The target is the crossover junction endodeoxyribonuclease RuvC from the Parcubacteria group.

Target sequence: MNTPINSSSTSFLRRQTKPKKIVLGIDPGLGRMGYAVLAGTLSQPKILTVGCLETSSKLVHGQRLVALSSGVQKILRQYKPTIIAIEKLYFSKNVKTALQVAEARGAIMLELTQGKCPIVELSPQAVKLAATGVGNADKLMVQKMLKLIFKLKQVPKPDDAADALAVALCGLSQIK

Starting minibinder sequence: MSEDDENLSDEEVKSRAIFLTKKVVKKIFGGGGKSKLSLEEKKKIIEELFKGRPKRVRSLVLSILMDMYPDEGFDQVVQ

Predicted starting complex, target first:
Amino acid sequence: MNTPINSSSTSFLRRQTKPKKIVLGIDPGLGRMGYAVLAGTLSQPKILTVGCLETSSKLVHGQRLVALSSGVQKILRQYKPTIIAIEKLYFSKNVKTALQVAEARGAIMLELTQGKCPIVELSPQAVKLAATGVGNADKLMVQKMLKLIFKLKQVPKPDDAADALAVALCGLSQIK
Amino acid sequence: MSEDDENLSDEEVKSRAIFLTKKVVKKIFGGGGKSKLSLEEKKKIIEELFKGRPKRVRSLVLSILMDMYPDEGFDQVVQ
């Protein structure tokens, strides 16, 4: 159970305005899955968390998938998102890498779907458009806008965390 | 100078500047990738979109554009 109210002078007198929406953004991957959780509105978004789930290369493949699923489950329990955004999978020339990412994405999607939260799949172009105003922005442009939008001193590291933050921002833009 | 500039918090200025920056970027770069616009055309777009905006907001937008697009000549548009 999450009780995020940390400063309270009188708890019964201070009523939280319900968060309008809580968005989980995911950048899927086997060794590293980026995640970000946002609250607020598109004009004033707030980061609740941003980071990566990493799985040990010493684990066999199935155990890495279990670790990913377990990590996603913890995020869902802690933040209870009202919508989940995940980037669409595109084919890569590297078949082995593409297959590993697809298997990781499948395990992630299974866990997300069991949470019964709406899932929005977003194109890379939609993610870039939401962050920068153009669908073909390069990674540096997206990262600079994320710093400004979220008032960050530095772009989240690693890049997978920043990517997930952009996905979450795009998911936030999909809410009416 | 606008009286509205003095009443805006830093946070509100930043929020408005981010929104206006996205409009400028869409207008200048939204036609499919790299800008094909001359510097003069970019200046006209910026002037039009800046009309009626508080000075602190306009200044911040230009700073953001120069940082985001250092090679697009926005440093020559400023002032």
């Amino acid at each position: 159970m999450n009780t995020p109210i940390n400063s309270s002078s009188t708890s019964f007198l201070r009523r939280q305005t319900k968060p309008k929406k809580i968005v989980l953004g995911i950048d899927p991957g086997l060794g590293r899955m980026g995640y970000a959780v946002l609250a607020g509105t598109l004009s004033q978004p707030k980061i609740l968390t941003v980071g990566c789930l990493e799985t040990s290369s010493k684990l066999v493949h199935g155990q890495r998938l279990v670790a990913l699923s377990s990590g996603v489950q913890k995020i869902l329990r802690q933040y209870k998102p009202t919508i989940i955004a995940i980037e669409k999978l595109y084919f890569s020339k590297n078949v082995k890498t593409a297959l590993q990412v697809a298997e990781a994405r499948g395990a992630i999607m299974l866990e997300l779907t069991q949470g019964k939260c709406p899932i929005v799949e977003l194109s890379p172009q939609a993610v870039k458009l939401a962050a920068t105003g153009v669908g073909n922005a390069d990674k540096l442009m997206v990262q600079k806008m994320l710093k400004l939008i979220f008032k960050l001193k530095q772009v989240p590291k690693p890049d997978d965390a920043a990517d997930a933050l952009a996905v979450a921002l795009c998911g936030l833009s999909q809410i009416k | 100078m606008s009286e509205d500039d003095e009443n805006l918090s830093d946070e509100e200025v930043k929020s408005r500047a981010i929104f206006l920056t996205k409009k400028v970027v869409k207008k200048i770069f939204g036609g499919g990738g790299k800008s094909k616009l001359s510097l003069e055309e970019k200046k006209k777009i910026i002037e039009e979109l800046f009309k009626g905006r508080p000075k602190r907001v306009r200044s911040l937008v230009l700073s953001i554009l120069m940082d985001m697009y250092p090679d697009e000549g926005f440093d020559q548009v400023v002032q």

Every structure and every effect on binding described here is a computer prediction, not a measurement.

## Round 1: M68Y

Problem: M68Y replaces a flexible methionine in the binder's third helix with a bulky aromatic tyrosine. The starting design has no reliable placement on the target, so M68 has no contacts we can trust. Does a larger side chain help?

Solution: The substitution is predicted to weaken binding. The variant's placement is also uncertain, so contacts cannot explain why. The starting sequence remains the working design.

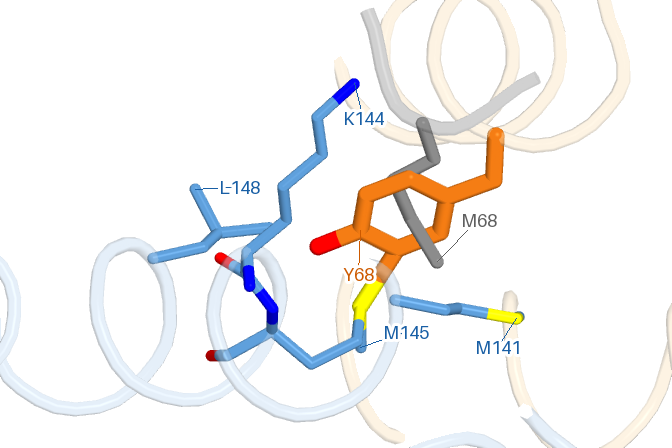
M68Y is shown near target M141, K144, M145 and L148, with the old side chain in gray, the new one in orange and the target residues in blue. The close-ups each come from a single predicted structure, whose polar contacts are dashed; a bond that most other predictions lack is treated as absent in the text.

## Round 2: D67Y + M68G

Problem: In the same helix, D67Y + M68G trades an acidic residue for an aromatic one and removes its neighbor's side chain. Neither original residue has dependable contacts. How does moving the bulk fare?

Solution: The pair scores below the working design and is dropped. There is still no trustworthy pose. Glycine tends to destabilize helices, which may contribute, but the effects of the two substitutions cannot be separated.

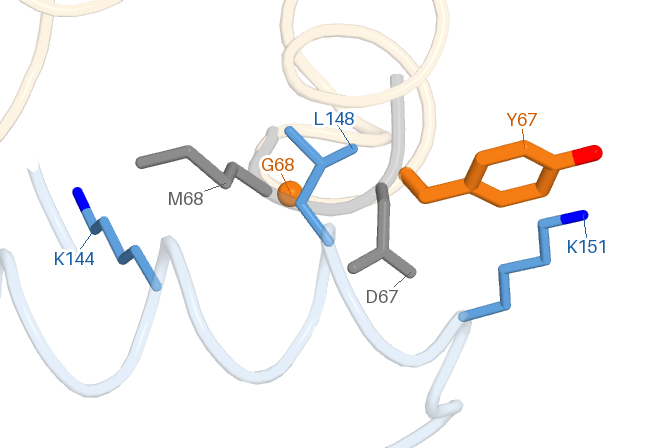
D67Y + M68G is shown near target K144, L148 and K151, with the old binder laid onto the new pose.

## Round 3: K26T

Problem: K26T puts a short, neutral threonine in place of a long, positive lysine in the binder's first helix. The lysine's partners, if it has any, are unknown. Does losing the charge matter?

Solution: Predicted binding is essentially unchanged, and K26 stays. With neither version docked convincingly, this says little about what the position needs in a formed interface.

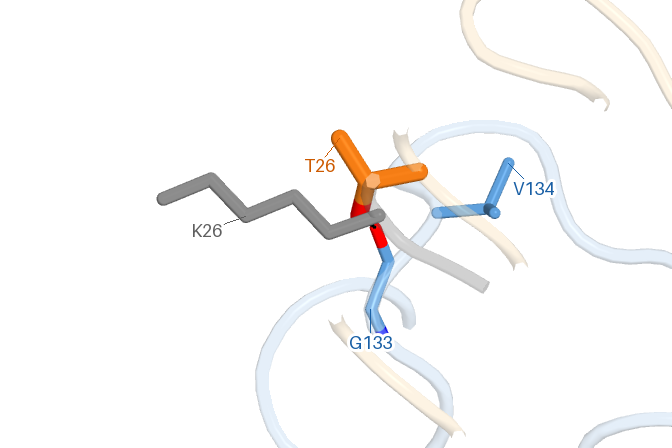
K26T appears beside target G133 and V134.

## Round 4: G30E

Problem: G30E adds a negative side chain to a binder loop and restricts its backbone. No contacts can be assigned to the original glycine. What does glutamate do here?

Solution: The variant scores about level with the working design and is not kept. Its position on the target remains unresolved.

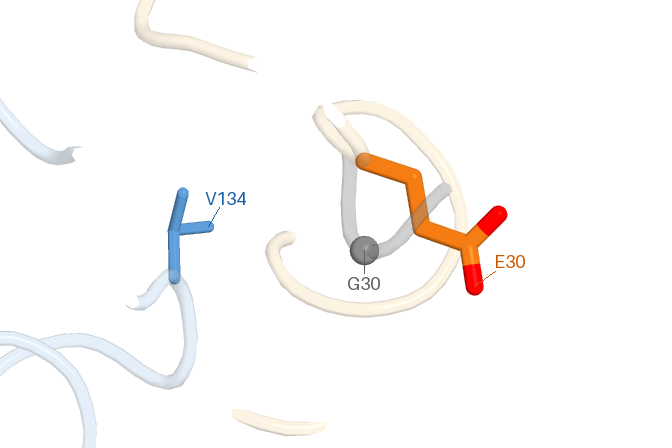
G30E appears beside target V134.

## Round 5: K14H

Problem: K14H exchanges a first-helix lysine, also without reliable contacts, for histidine. How does a compact, mostly neutral ring compare with a flexible, charged chain?

Solution: The modelled interface improves greatly, and K14H enters the working design. The binder now has a credible pose, in which H14 hydrogen-bonds to the backbone of target L148 and I149 and rests against target K151.

Histidine probably suits this spot, where a target helix gives way to a loop, because its ring offers both hydrogen bonding and a packing surface. It may also avoid repulsion between the binder's lysine and target K151.

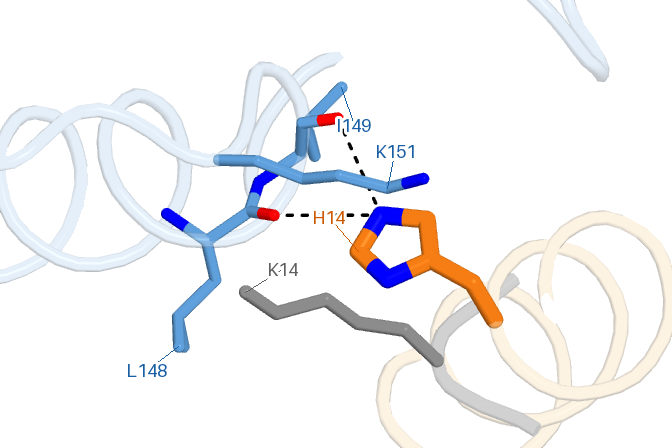
K14H is shown with target L148, I149 and K151.

## Round 6: I18L

Problem: One helical turn from H14, binder I18 lies against the hydrophobic target residues M145, L148 and I149. I18L keeps the size and greasiness but moves the side chain's branch outward. Are the isomers interchangeable?

Solution: Leucine is predicted to weaken binding sharply, so I18 stays. The variant can no longer be placed with confidence. This suggests that the patch depends on side-chain shape as well as hydrophobicity.

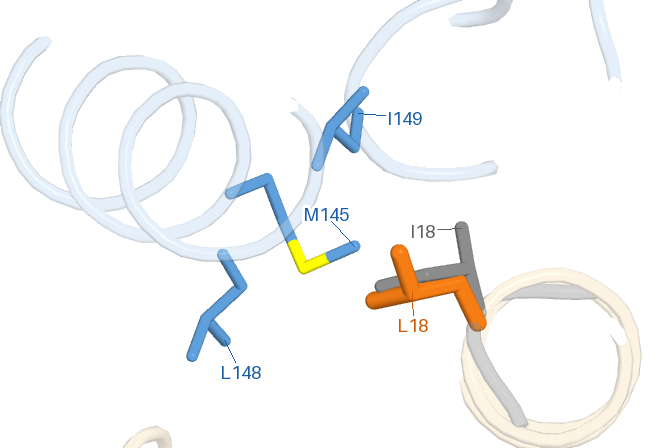
I18L is shown with target M145, L148 and I149.

## Round 7: M68L

Problem: In the working design, M68 on the third helix touches target M141 and M145. M68L makes it shorter and branched, though still nonpolar. What follows?

Solution: The variant outperforms the working design in silico and takes its place. L68 keeps the contacts with target M141 and M145 and also meets target K144.

Leucine favors helices and has less flexibility to lose on binding than methionine, so it may settle more readily against this surface. Tyrosine may have been too bulky or polar, although it was tried before there was a dependable pose.

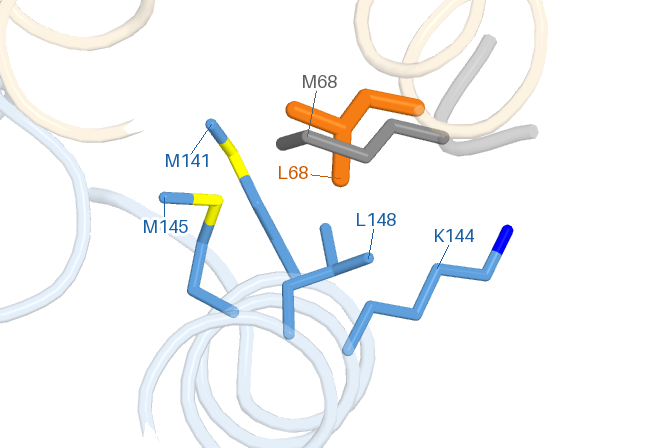
M68L is shown among target M141, K144, M145 and L148.

## Round 8: K22T

Problem: K22, in the binder's first helix, hydrogen-bonds to the backbone of target A130 and leans on target M145. K22T offers a hydroxyl on a much shorter side chain. How does that exchange turn out?

Solution: It scores far below the working design, which keeps K22. T22 touches target T132 but makes neither of the lysine's contacts. A new hydrogen bond from the backbone of binder G31 to target N136 does not make up the difference.

Reach is the likely issue: lysine can lay its carbon chain against methionine while extending its amine to the target backbone.

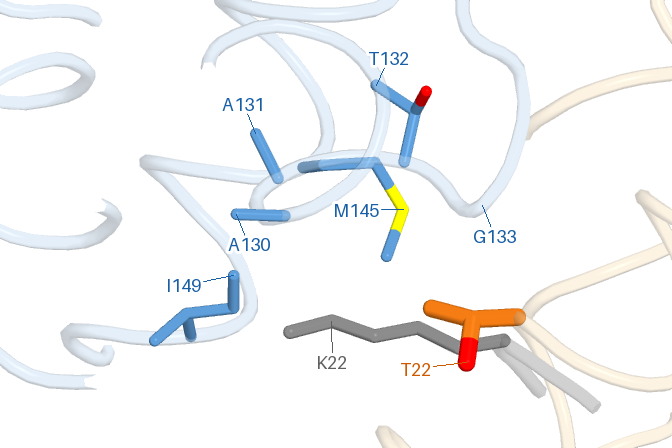
K22T is shown with target A130 through G133, M145 and I149.

## Round 9: I18L

Problem: With L68 now in the binder, first-helix I18 contacts target L148 and I149. Does I18L behave differently in this setting?

Solution: The modelled interface again deteriorates severely, and I18 is retained. This time the pose holds and L18 touches the same target residues, so the contacts do not explain the loss. Isoleucine's branch near the backbone may simply give a closer fit.

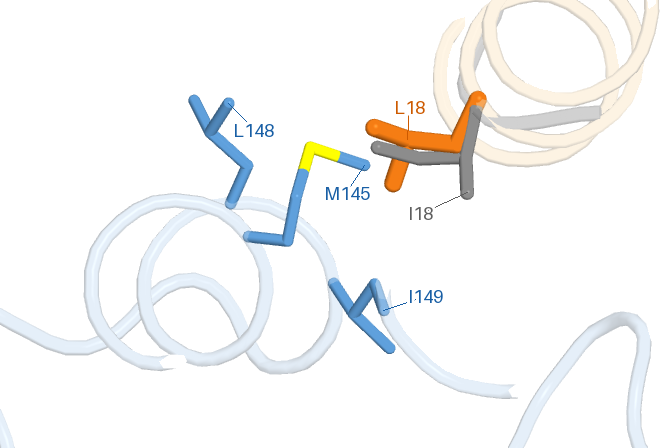
I18L appears against target M145, L148 and I149.

## Round 10: I18F + K22L

Problem: I18F + K22L makes the binder's first helix more hydrophobic. I18 currently sits against target L148 and I149, while K22 bonds to the backbone of target A130 and contacts target M145. Does this largely nonpolar patch welcome the change?

Solution: The pair underperforms by a wide margin in silico and is set aside. No reliable pose remains. Phenylalanine may crowd the patch, and leucine's side chain cannot hydrogen-bond, but this round cannot divide the blame.

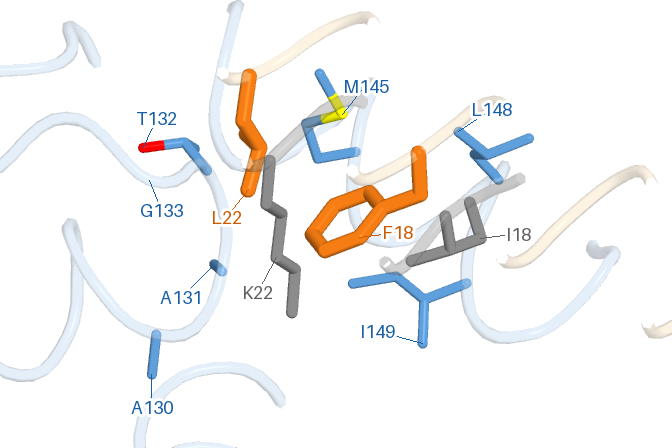
I18F + K22L is shown with target A130 through G133, M145, L148 and I149.

## Round 11: K22V

Problem: K22V alone puts a small, nonpolar valine where the binder's lysine spans target M145 and the backbone of A130. With I18 intact, what is the result?

Solution: Predicted binding is much weaker, and the working design stands. The variant lacks a convincing placement. Valine resembles threonine in size and branching, so it plausibly has the same problem of reach, and it has no polar tip.

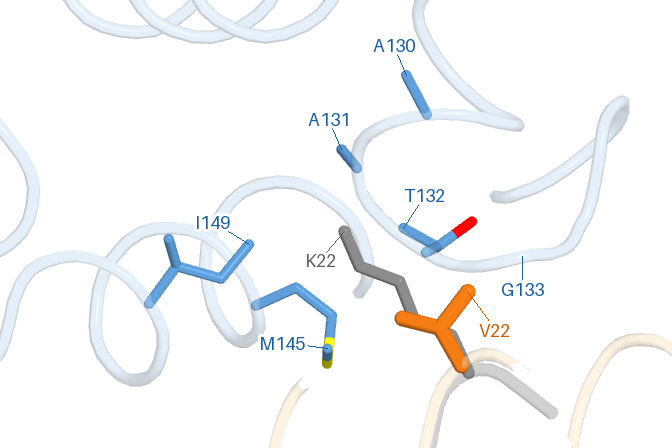
K22V appears near target A130 through G133, M145 and I149.

## Round 12: H14K + K22Q

Problem: H14K + K22Q returns lysine to binder position 14 and puts a fairly long, neutral hydrogen-bond donor at 22. In the working design, H14 bonds to the backbone of target L148 and touches target K151, while K22 engages target A130 and M145. Can the first helix make this trade?

Solution: The variant scores far below the working design and is discarded. Its pose is uncertain. Round 5 suggests that losing histidine could be enough to account for this, so glutamine's own effect remains unknown.

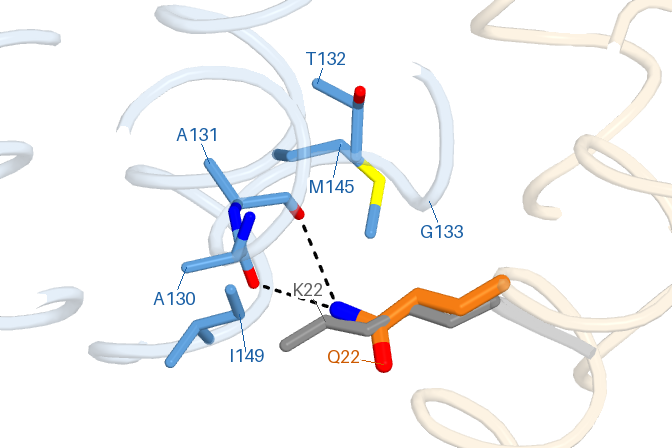
K22Q is shown with target A130 through G133, M145 and I149.

## Round 13: K22I

Problem: K22I supplies more hydrocarbon than valine does. How does isoleucine compare with the binder's lysine, which packs against target M145 and bonds to target A130?

Solution: It is predicted to weaken binding, though less drastically than threonine or valine, and K22 stays. I22 contacts target T132 and M145 but loses the hydrogen bond. Elsewhere, binder K26 gains contact with target G133, while binder V25 parts from target V134.

Keeping contact with target M145 may soften the loss, which would mean that both lysine's chain and its tip contribute.

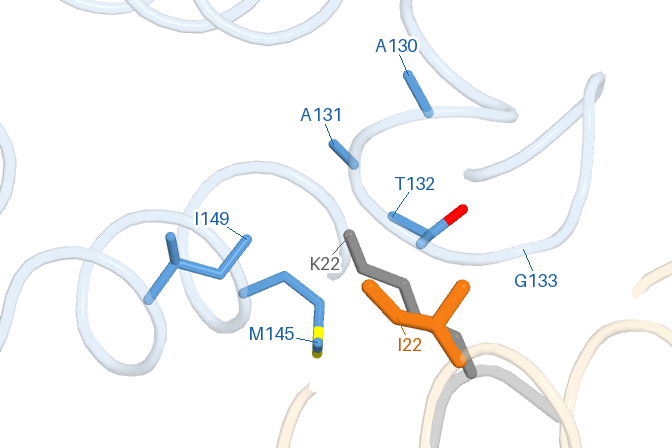
K22I is drawn beside target A130 through G133, M145 and I149.

## Round 14: K26N + Y69L

Problem: K26N + Y69L shrinks two binder side chains. K26, in the first helix, only grazes target G133 and V134, while the loop residue Y69 rests on target M141. What do asparagine and leucine bring?

Solution: The modelled interface improves, and both substitutions join the working design. N26 sits against target G133 and hydrogen-bonds to its backbone. L69 makes only glancing contact with target M141, and binder E11 now meets target Q44.

Glycine leaves its backbone accessible, which plausibly suits asparagine's short amide. Neither substitution was tried alone, however, so the gain belongs to the pair.

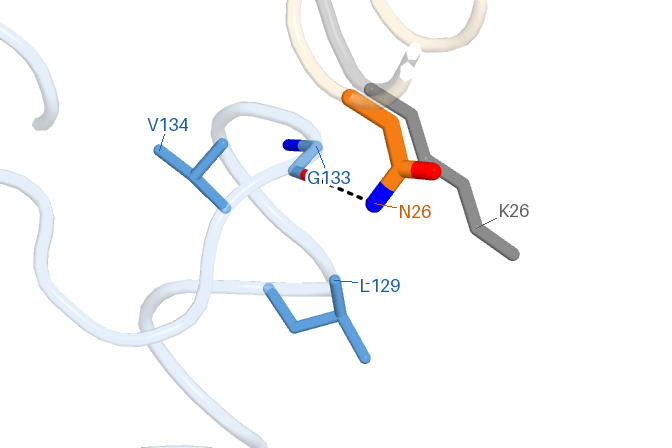
K26N is shown with target L129, G133 and V134.

## Round 15: V25Q

Problem: Binder V25, in the first helix, nestles against target V134 and M141. V25Q swaps this small hydrophobic side chain for a longer polar one. Which does the site prefer?

Solution: The two perform about equally in silico, so V25 stays. Q25 gives up valine's packing for a hydrogen bond to the backbone of target T132. Binder F29 gains contact with target V134, as does binder L68 with target L148, but the backbone of binder D67 loses its hydrogen bond to target K144. The gains and losses appear to cancel.

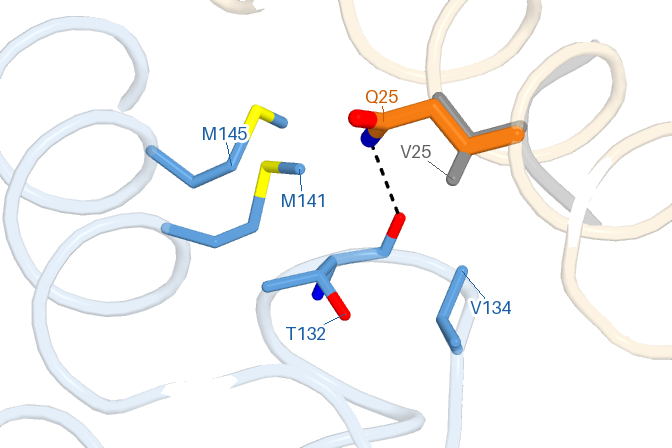
V25Q is shown with target T132, V134, M141 and M145.

## The final design

The best design is the one from round 14. It carries K14H + K26N + M68L + Y69L, scores far above the start and has a confidently predicted interface.

Final sequence: MSEDDENLSDEEVHSRAIFLTKKVVNKIFGGGGKSKLSLEEKKKIIEELFKGRPKRVRSLVLSILMDLLPDEGFDQVVQ

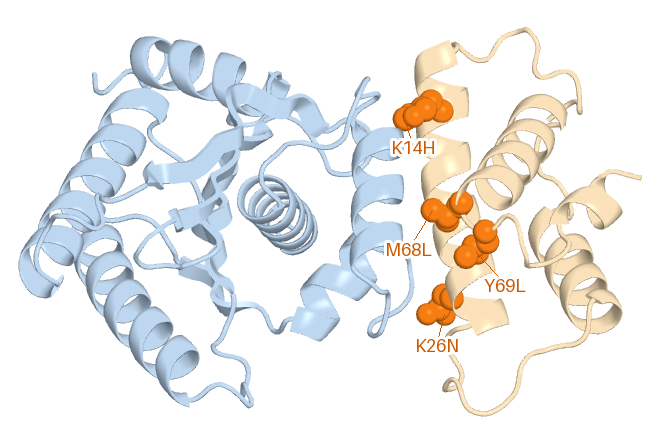
The whole final complex is shown with the target in pale blue, the binder in pale orange and the side chains that differ from the start as orange spheres.

## What this target wants

The predictions favor a binder that covers the target's helical patch of M141, M145, L148 and I149 and hydrogen-bonds to the backbone around it. The binder's first helix carries the clearest preferences. Histidine at 14 bonds to the backbone of target L148 and packs against target I149 and K151. Isoleucine at 18 fits target L148 and I149. Lysine at 22 reaches the backbone of target A130 while lying against target T132 and M145.

On the binder's third helix, the predictions favor leucine at 68 against target M141, K144 and M145. Nearby, binder I64 touches target L148, and the backbone of binder D67 bonds to target K144. Asparagine at binder position 26, bonded to target G133, is favored together with leucine at 69, while position 25 accepts either valine or glutamine.

In the binder, the predictions argue against lysine at 14, leucine at 18, and short, branched replacements at 22. With less structural support, they also disfavor tyrosine at 68 and the pairs D67Y + M68G and I18F + K22L.